Q: How does a small protein grip a site where charged side chains, which prefer water, lie among aromatic rings and prolines, which prefer cover? The target is a cupin type-2 domain-containing protein from Micromonosporaceae, and the design is a 78-residue minibinder.

Target: MRIMTYPVEQGRDITDFGSSGVKFCPLTRIGRGGVAVMHVAAGGEIGRHPATVDQLFVVVAGRGSVCGHDGVWEPIATGKAAFWAAGEEHTTRADEPLVAVVIEVSQETVANHPAS

Starting binder: MSLFEEFKEKVKSYEGLSSDEIFEKLKELVEELRKEEGDEEAEAKRLSNNYFLLYGEFHNLIIRKKGDKVESYESLNY

Here is the predicted structure of the unmutated complex.
Amino acid sequence: MRIMTYPVEQGRDITDFGSSGVKFCPLTRIGRGGVAVMHVAAGGEIGRHPATVDQLFVVVAGRGSVCGHDGVWEPIATGKAAFWAAGEEHTTRADEPLVAVVIEVSQETVANHPAS
Amino acid sequence: MSLFEEFKEKVKSYEGLSSDEIFEKLKELVEELRKEEGDEEAEAKRLSNNYFLLYGEFHNLIIRKKGDKVESYESLNY
């Protein structure tokens, strides 16, 4: 057993795609994807960009809004997750300090296995 | 320096290329990855005139055309 940490103060600042107030804490790599924790400060934004693989954005603290390819904003908060398909452009805005577990998974690794 | 760090720098040299020309260049890079590094899963996809994906063994890159400039980003952002 190993205990891993993801404190916001050790996160890497993300400014790609005009992002602001974003800190990225990687946990592990899995194939073409991985698992990380994102911290988004109140009023912060993860700027619009395409997903490289399928992505779950699992909100574990705070609240904000997200949108996908259609540009329609949806509220999101603790207890909710957004799914974005590979290639889908998406954006996140935080109303309150937001913490999300980001799970990036290739379809070949998980979703397209016929025996499961 | 990794091969993907070299590709990030090389992508900047695509300044002024059309979207079609950028995609042809990315397909050439995929062939290099497959032949020179044995990366059988290397792939380039075109999402739009302004966005492309380049998959490698340990990296996924987002390639963005912004006017004449061409930029690259890693999805896992280390």

A: It must bury nonpolar surface while leaving polar groups with partners. Every verdict on binding here, like every structure, comes from computation rather than experiment. Each binder mutant is compared with the parent, the best design so far.

Q: Would I regret ordering p.Val30Ala + p.Ser48Arg + p.His59Ala?

A: Probably; predicted binding gets far worse, and the mutant cannot be placed reliably on the target. In the parent, Val30 in helix 2 and Ser48 in strand 1 make no steady contact, and loop residue His59 only grazes target Arg29, so contacts don't explain the loss.

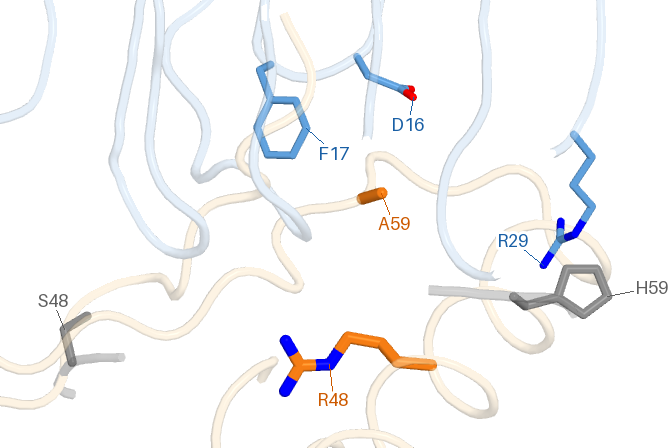
Binder p.Ser48Arg + p.His59Ala overlaid on the parent's pose near target Asp16, Phe17 and Arg29, with old side chains gray, new ones orange and target residues blue. Each close-up shows one of several predicted models, with close polar atoms joined by dashes; the text goes by what most predictions agree on, which may be fewer bonds.

Q: Where does p.Ser75Thr stand relative to the parent?

A: Far behind in the predictions, with no dependable binding arrangement. The binder's loop residue Ser75 hydrogen-bonds to target Thr52 and rests against it. Threonine keeps the hydroxyl but adds a methyl, which may crowd that contact or bend the loop.

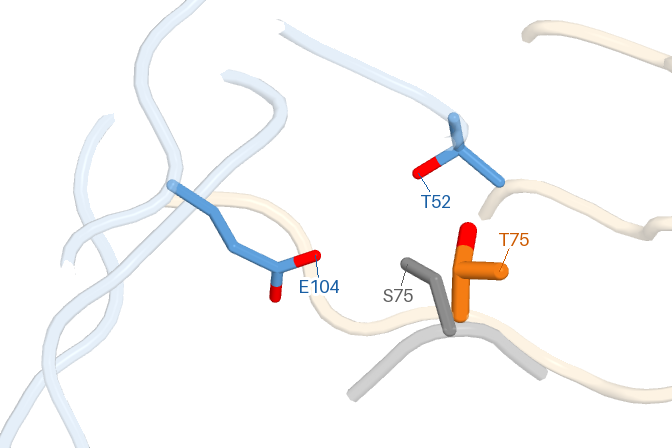
Binder p.Ser75Thr on the parent's pose, with target Thr52 and Glu104.

Q: Does p.Glu41Phe + p.Ile62Glu + p.Ser75Asn strengthen or weaken the complex?

A: It weakens the modelled complex greatly, leaving its geometry uncertain. In the parent, Glu41 makes a backbone hydrogen bond with target Arg32, Ser75 bonds to target Thr52, and Ile62 in strand 3 covers target Phe17, Pro50 and Thr52. Burying a carboxylate on that largely nonpolar patch is plausibly costly, though its effect isn't isolated.

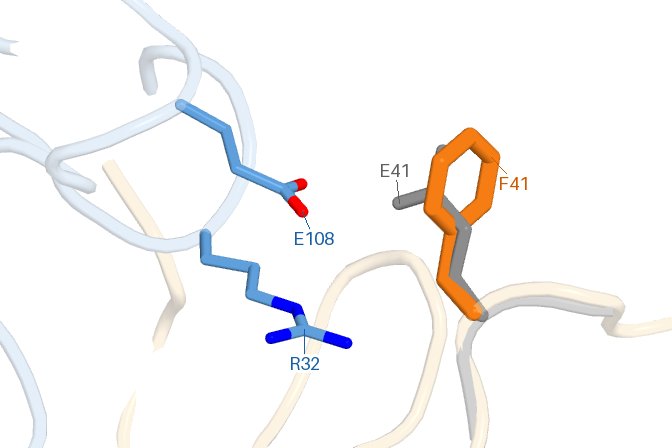
Binder p.Glu41Phe on the parent's pose, with target Arg32 and Glu108.

Q: Is p.Asn77Gly a stronger binder?

A: No, it is predicted to bind about as well, so the parent stays. This binder loop position hydrogen-bonds to target Arg12 through the backbone. Glycine keeps that bond, suggesting the asparagine side chain adds little.

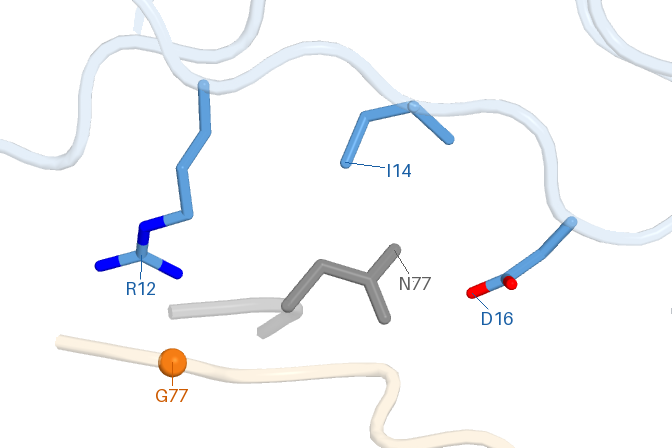
Binder p.Asn77Gly with target Arg12, Ile14 and Asp16.

Q: Would you expect p.Leu47Arg + p.Glu57Gln + p.Asn60Asp to destabilise the complex?

A: Yes, severe destabilisation is predicted, and no clear docking emerges. Binder Leu47 lies against target Pro50 and Gly87, while binder Glu57 only brushes target Arg29. Binder Asn60 hydrogen-bonds to target Thr52 and the Arg32 backbone. Arginine brings charge to a nonpolar contact, and aspartate lacks asparagine's hydrogen-bond donor; either could be responsible.

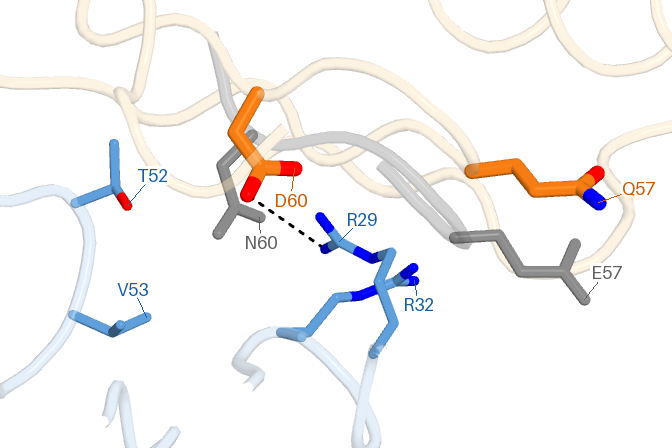
Binder p.Glu57Gln + p.Asn60Asp with target Arg29, Arg32 and Thr52.

Q: Is p.Val30Ala + p.Tyr51Phe + p.Leu76Glu an order I'd regret?

A: Probably; computed binding gets worse. Binder residue 76 trades packing against target Glu104 for a salt bridge to Arg12 and contact with Ile14 and Phe24. But binder Phe51, in strand 2, loses target Phe17 while keeping Pro50 and Glu89. Elsewhere, binder Phe58 loses its backbone bond to target Arg29, and binder Asn60 lets go of target Thr52. Binder position 30 still makes no steady contact. The losses apparently outweigh the new ion pair.

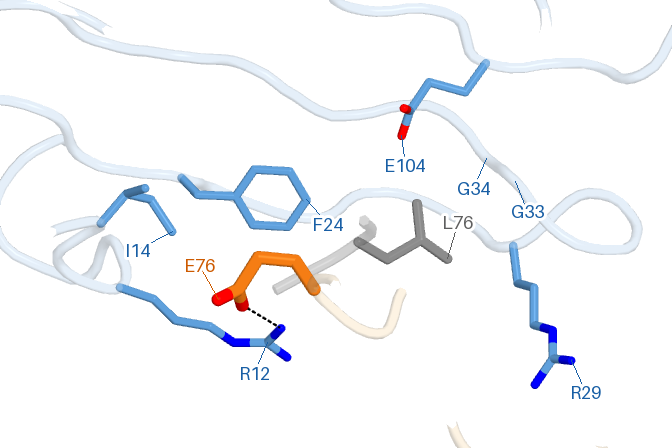
Binder p.Leu76Glu with target Arg12, Ile14, Phe24 and Glu104.

Q: How does p.Ile62Val + p.Tyr73Trp + p.Leu76Tyr compare with the parent?

A: It falls far behind in predicted binding, without a trustworthy pose. Valine shortens the side chain covering target Phe17, Pro50 and Thr52. Bulkier residues replace binder Tyr73, which lies on target Asp16 and Phe17, and binder Leu76, beside target Glu104. A cavity, crowding or both could spoil the fit.

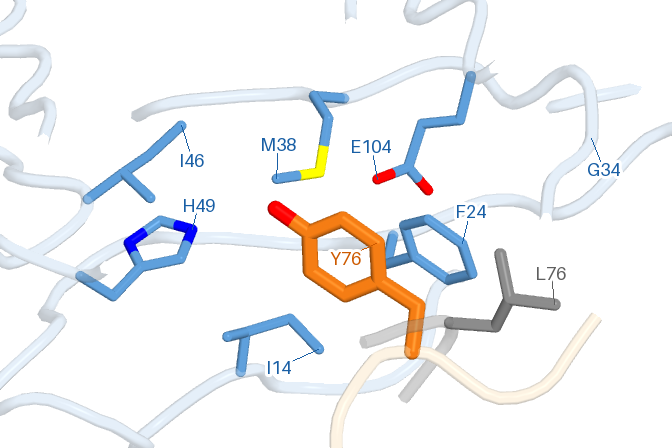
Binder p.Leu76Tyr with target Ile14, Phe24, Met38 and Glu104.

Q: Does p.Glu41Ala + p.Glu43Asn + p.Asn60Leu tighten or loosen the complex?

A: It is predicted to loosen it drastically, and the binder's position becomes unclear. These parent residues all engage target Arg32: Glu41 by a backbone hydrogen bond, Glu43 by a salt bridge, and Asn60 by bonding to the arginine's backbone. Removing the acids and replacing the amide with hydrocarbon probably dismantles that network.

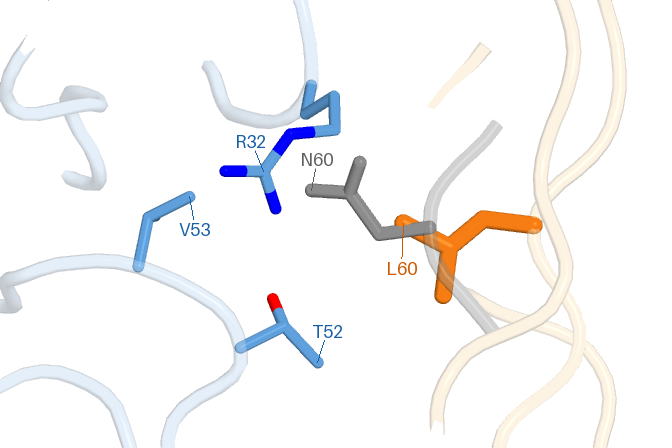
Binder p.Asn60Leu with target Arg32, Thr52 and Val53.

Q: Does p.Glu41Asn + p.Glu43Gln + p.Tyr55Val bind more strongly?

A: No, it is predicted to be far weaker, with no settled placement. Amides remain polar but cannot form a salt bridge to target Arg32. Binder Tyr55, in strand 2, packs against target Arg32 and Thr52 and bonds to the latter's backbone, a reach valine probably lacks. The blame can't be divided.

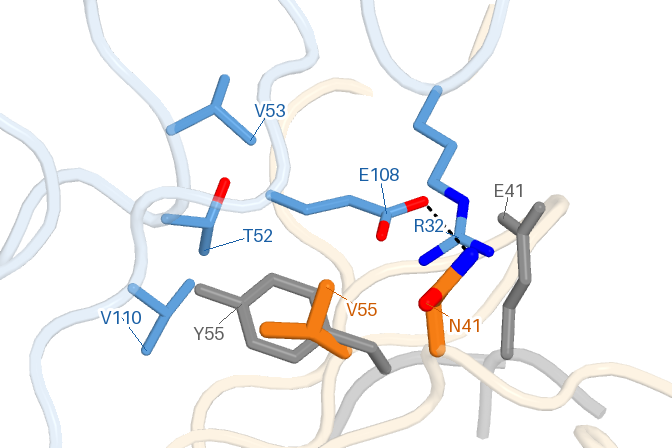
Binder p.Glu41Asn + p.Tyr55Val with target Arg32, Thr52 and Glu108.

Q: Should I expect p.Ala42Phe + p.Arg64Tyr + p.Tyr73Phe to destabilise the complex?

A: Yes, the modelled complex is much less stable and poorly defined. Binder Ala42 has no steady contact, and binder Arg64 scarcely reaches target Phe17. Binder position 73 keeps a ring like the one covering target Asp16 and Phe17, losing only its hydroxyl. These contacts offer no clear explanation.

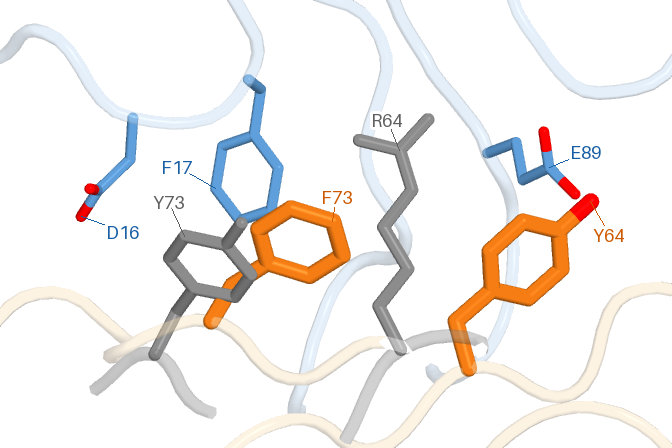
Binder p.Arg64Tyr + p.Tyr73Phe with target Asp16, Phe17 and Glu89.

Q: Would I regret ordering p.Asp20Glu + p.Ser48Arg + p.Tyr51Trp?

A: No, it improves predicted binding, and all three mutations pass into the new parent. Binder Trp51 keeps tyrosine's packing against target Phe17, Pro50 and Glu89, adds His49, and hydrogen-bonds to Glu89. Binder Asn49 also gains a bond to that glutamate. Meanwhile binder Asn60 and Ser75 lose their bonds to target Thr52, and Ser75 its packing too. The indole, with its broader face and NH donor, is the likeliest contributor, since binder positions 20 and 48 make no steady contact before or after, but no mutant tests it alone.

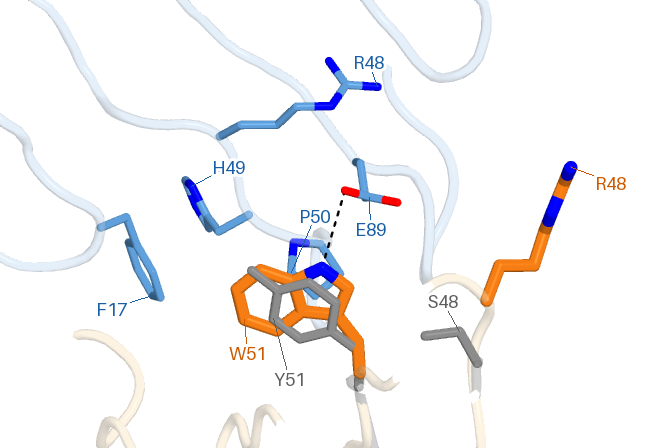
Binder p.Ser48Arg + p.Tyr51Trp with target Phe17, His49, Pro50 and Glu89.

Q: Where does p.Ala42Gln + p.Leu53Met + p.Glu74Leu stand against this parent?

A: Far behind by prediction, with its docking unresolved. Binder Ala42 and Glu74 only skim target Arg32 and Asp16, respectively, whereas binder Leu53, in strand 2, sits against target Thr52. Flexible methionine may fit there less well than branched leucine, though the other mutations could matter.

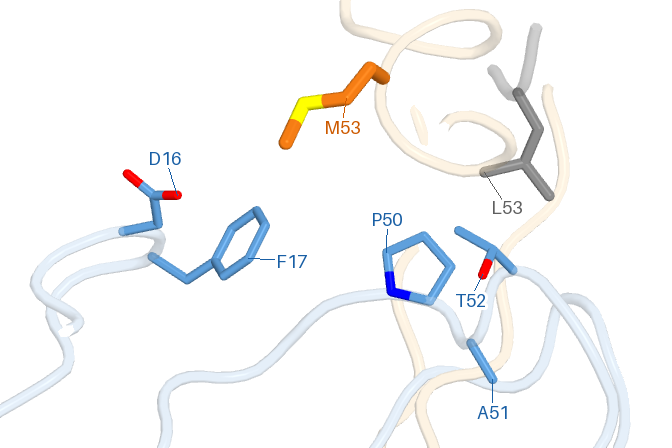
Binder p.Leu53Met on the parent's pose, with target Phe17, Pro50 and Thr52.

Q: Does p.Asn49His strengthen or weaken the complex?

A: It weakens the computed complex sharply, leaving no credible pose. The binder's loop residue Asn49 hydrogen-bonds to target Glu89. Histidine can also donate a bond, but its larger ring probably cannot present the donor at the same distance and angle.

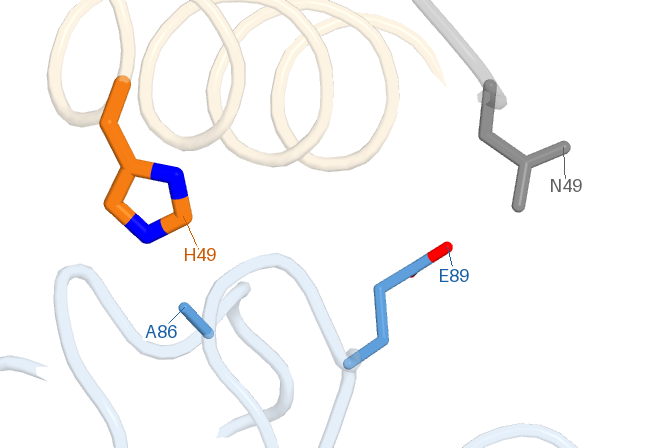
Binder p.Asn49His on the parent's pose, with target Ala86 and Glu89.

Q: Is p.Asn49Leu + p.Glu74Leu + p.Tyr78Lys a stronger binder?

A: No, it is expected to be much weaker, and its orientation is uncertain. Leucine cannot reproduce binder Asn49's bond to target Glu89, while binder Glu74 is peripheral. In this parent, the terminal Tyr78 nestles among target Phe24, Pro26, Thr28, Arg29 and Gly33 through Ala36, and hydrogen-bonds to Glu104. Lysine might pair with that acid but would probably fill the pocket poorly. Losing either anchor could suffice.

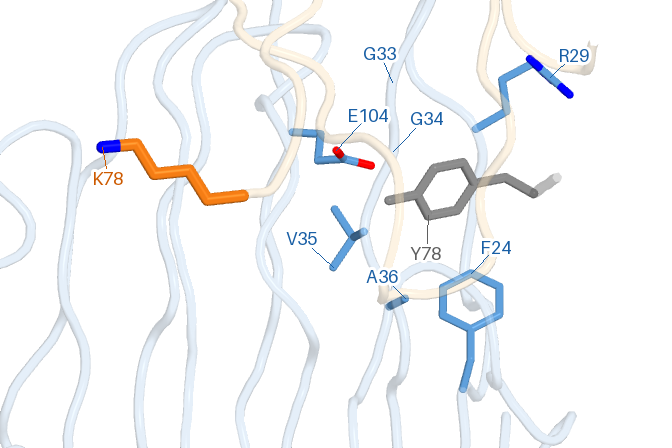
Binder p.Tyr78Lys on the parent's pose, with target Phe24, Arg29, Val35 and Glu104.

Q: Would you expect p.Ile62Trp to destabilise the complex?

A: Yes, a large loss of stability is predicted, with no convincing fit. Binder Ile62 already meets target Phe17, Pro50 and Thr52, sharing part of that surface with binder Trp51. There is probably no room for another indole.

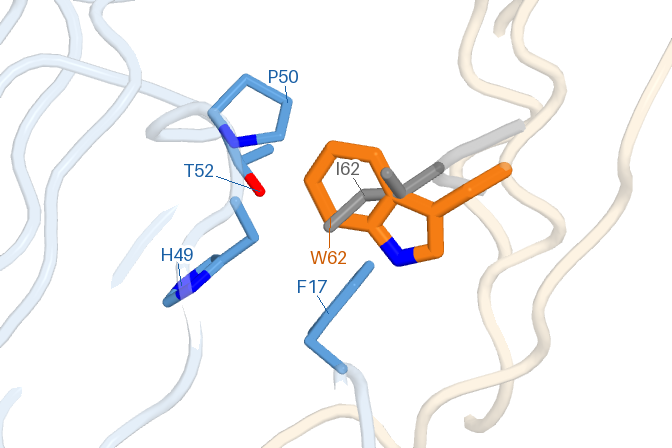
Binder p.Ile62Trp with target Phe17, His49, Pro50 and Thr52.

Q: Is p.Tyr55Phe something I'd regret ordering?

A: No, predicted binding improves, and this mutant becomes the parent. The ring still packs against target Arg32 and Thr52, although the hydrogen bond to the Thr52 backbone disappears. The gain belongs to removing the hydroxyl, perhaps because that bond never repays the cost of stripping away its water.

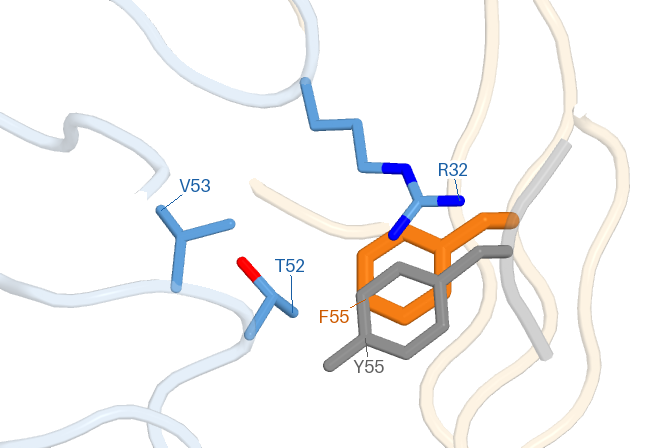
Binder p.Tyr55Phe with target Arg32, Thr52 and Val53.

Q: Where does p.Glu41Thr + p.Phe58Trp + p.Ile62Val stand relative to that parent?

A: Far behind in computed binding, with no reliable placement. Binder Glu41 and Phe58 make backbone bonds to target Arg32 and Arg29, respectively, which new side chains might disturb by reshaping the loops. Valine again trims binder Ile62, possibly leaving a gap, but both mutants containing it carry other mutations.

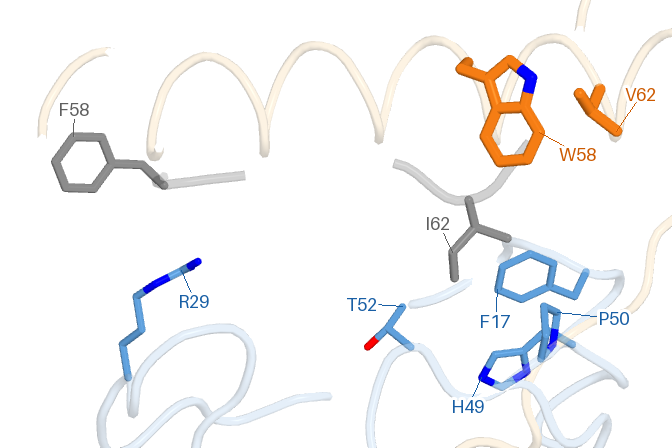
Binder p.Phe58Trp + p.Ile62Val on the parent's pose, with target Phe17, Arg29, Pro50 and Thr52.

Q: Does p.His59Glu make the complex stronger or weaker?

A: Much weaker in the model, which cannot settle on a pose. Binder His59 hardly touches target Arg29, so direct contacts don't account for it. The earlier mutant with alanine here also fares badly, hinting that histidine supports the loop's shape.

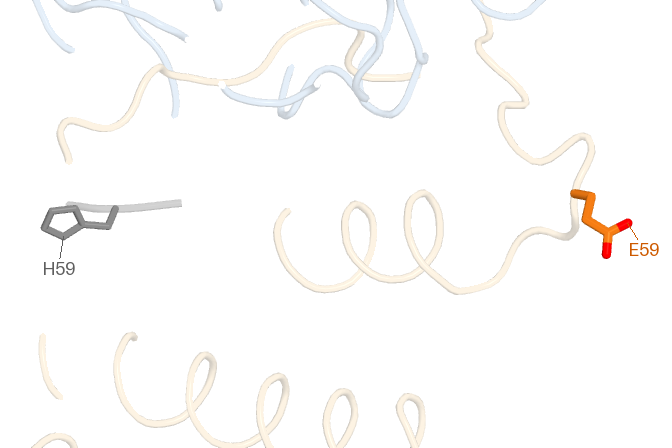
Binder p.His59Glu on the parent's pose, with no target residue close enough to draw.

Q: Is p.Asn60Tyr a stronger binder?

A: No, it is predicted to be weaker, so the parent stays. Tyrosine exchanges the bond to target Arg32's backbone for packing against Arg32, Thr52 and Val53, and binder Glu41 gains a salt bridge to that arginine. However, binder Phe55 loses target Thr52, binder Glu57 loses its backbone bond to target Arg29, and binder Tyr78 loses target Pro26. The ring seems to make its contacts by displacing others.

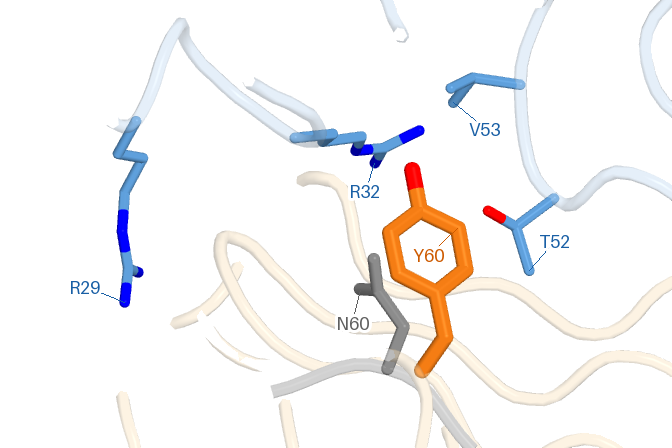
Binder p.Asn60Tyr with target Arg29, Arg32, Thr52 and Val53.

Q: Which design comes out best overall?

A: The one carrying p.Asp20Glu + p.Ser48Arg + p.Tyr51Trp + p.Tyr55Phe. It is predicted to bind far better than the start, with a confidently modelled interface.

Final binder: MSLFEEFKEKVKSYEGLSSEEIFEKLKELVEELRKEEGDEEAEAKRLRNNWFLLFGEFHNLIIRKKGDKVESYESLNY

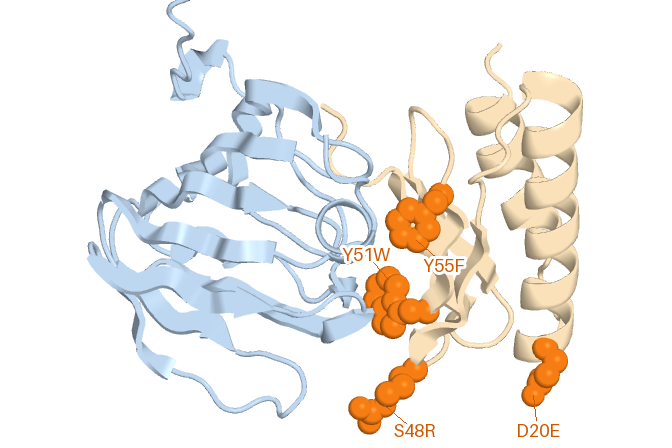
The whole final complex, with the target pale blue, the binder pale orange and side chains that differ from the start as orange spheres.

Q: What does this target want from a binder?

A: The predictions favor a closely fitted nonpolar face over target Phe17, Pro50 and Thr52. On the binder, that means tryptophan at 51, phenylalanine at 55, and branched aliphatic residues at Leu47, Leu53 and Ile62, flanked by Tyr73. Binder Tyr78 fills its own pocket and bonds to target Glu104, with binder Leu76 covering target Ile14 and Phe24.

Around this face, they favor precise polar partners: binder Glu43 and Asn60 for target Arg32, and binder Asn49 and Trp51 for target Glu89. Backbone bonds from binder loop positions 41, 57, 58 and 77 hold the target's arginines.

They argue against extra bulk at binder positions 49, 60, 62 and 75, and against replacing His59. Less certainly, because the mutations come in combination, they discourage putting charge in the nonpolar face, shrinking its side chains, or neutralising the acids facing target Arg32.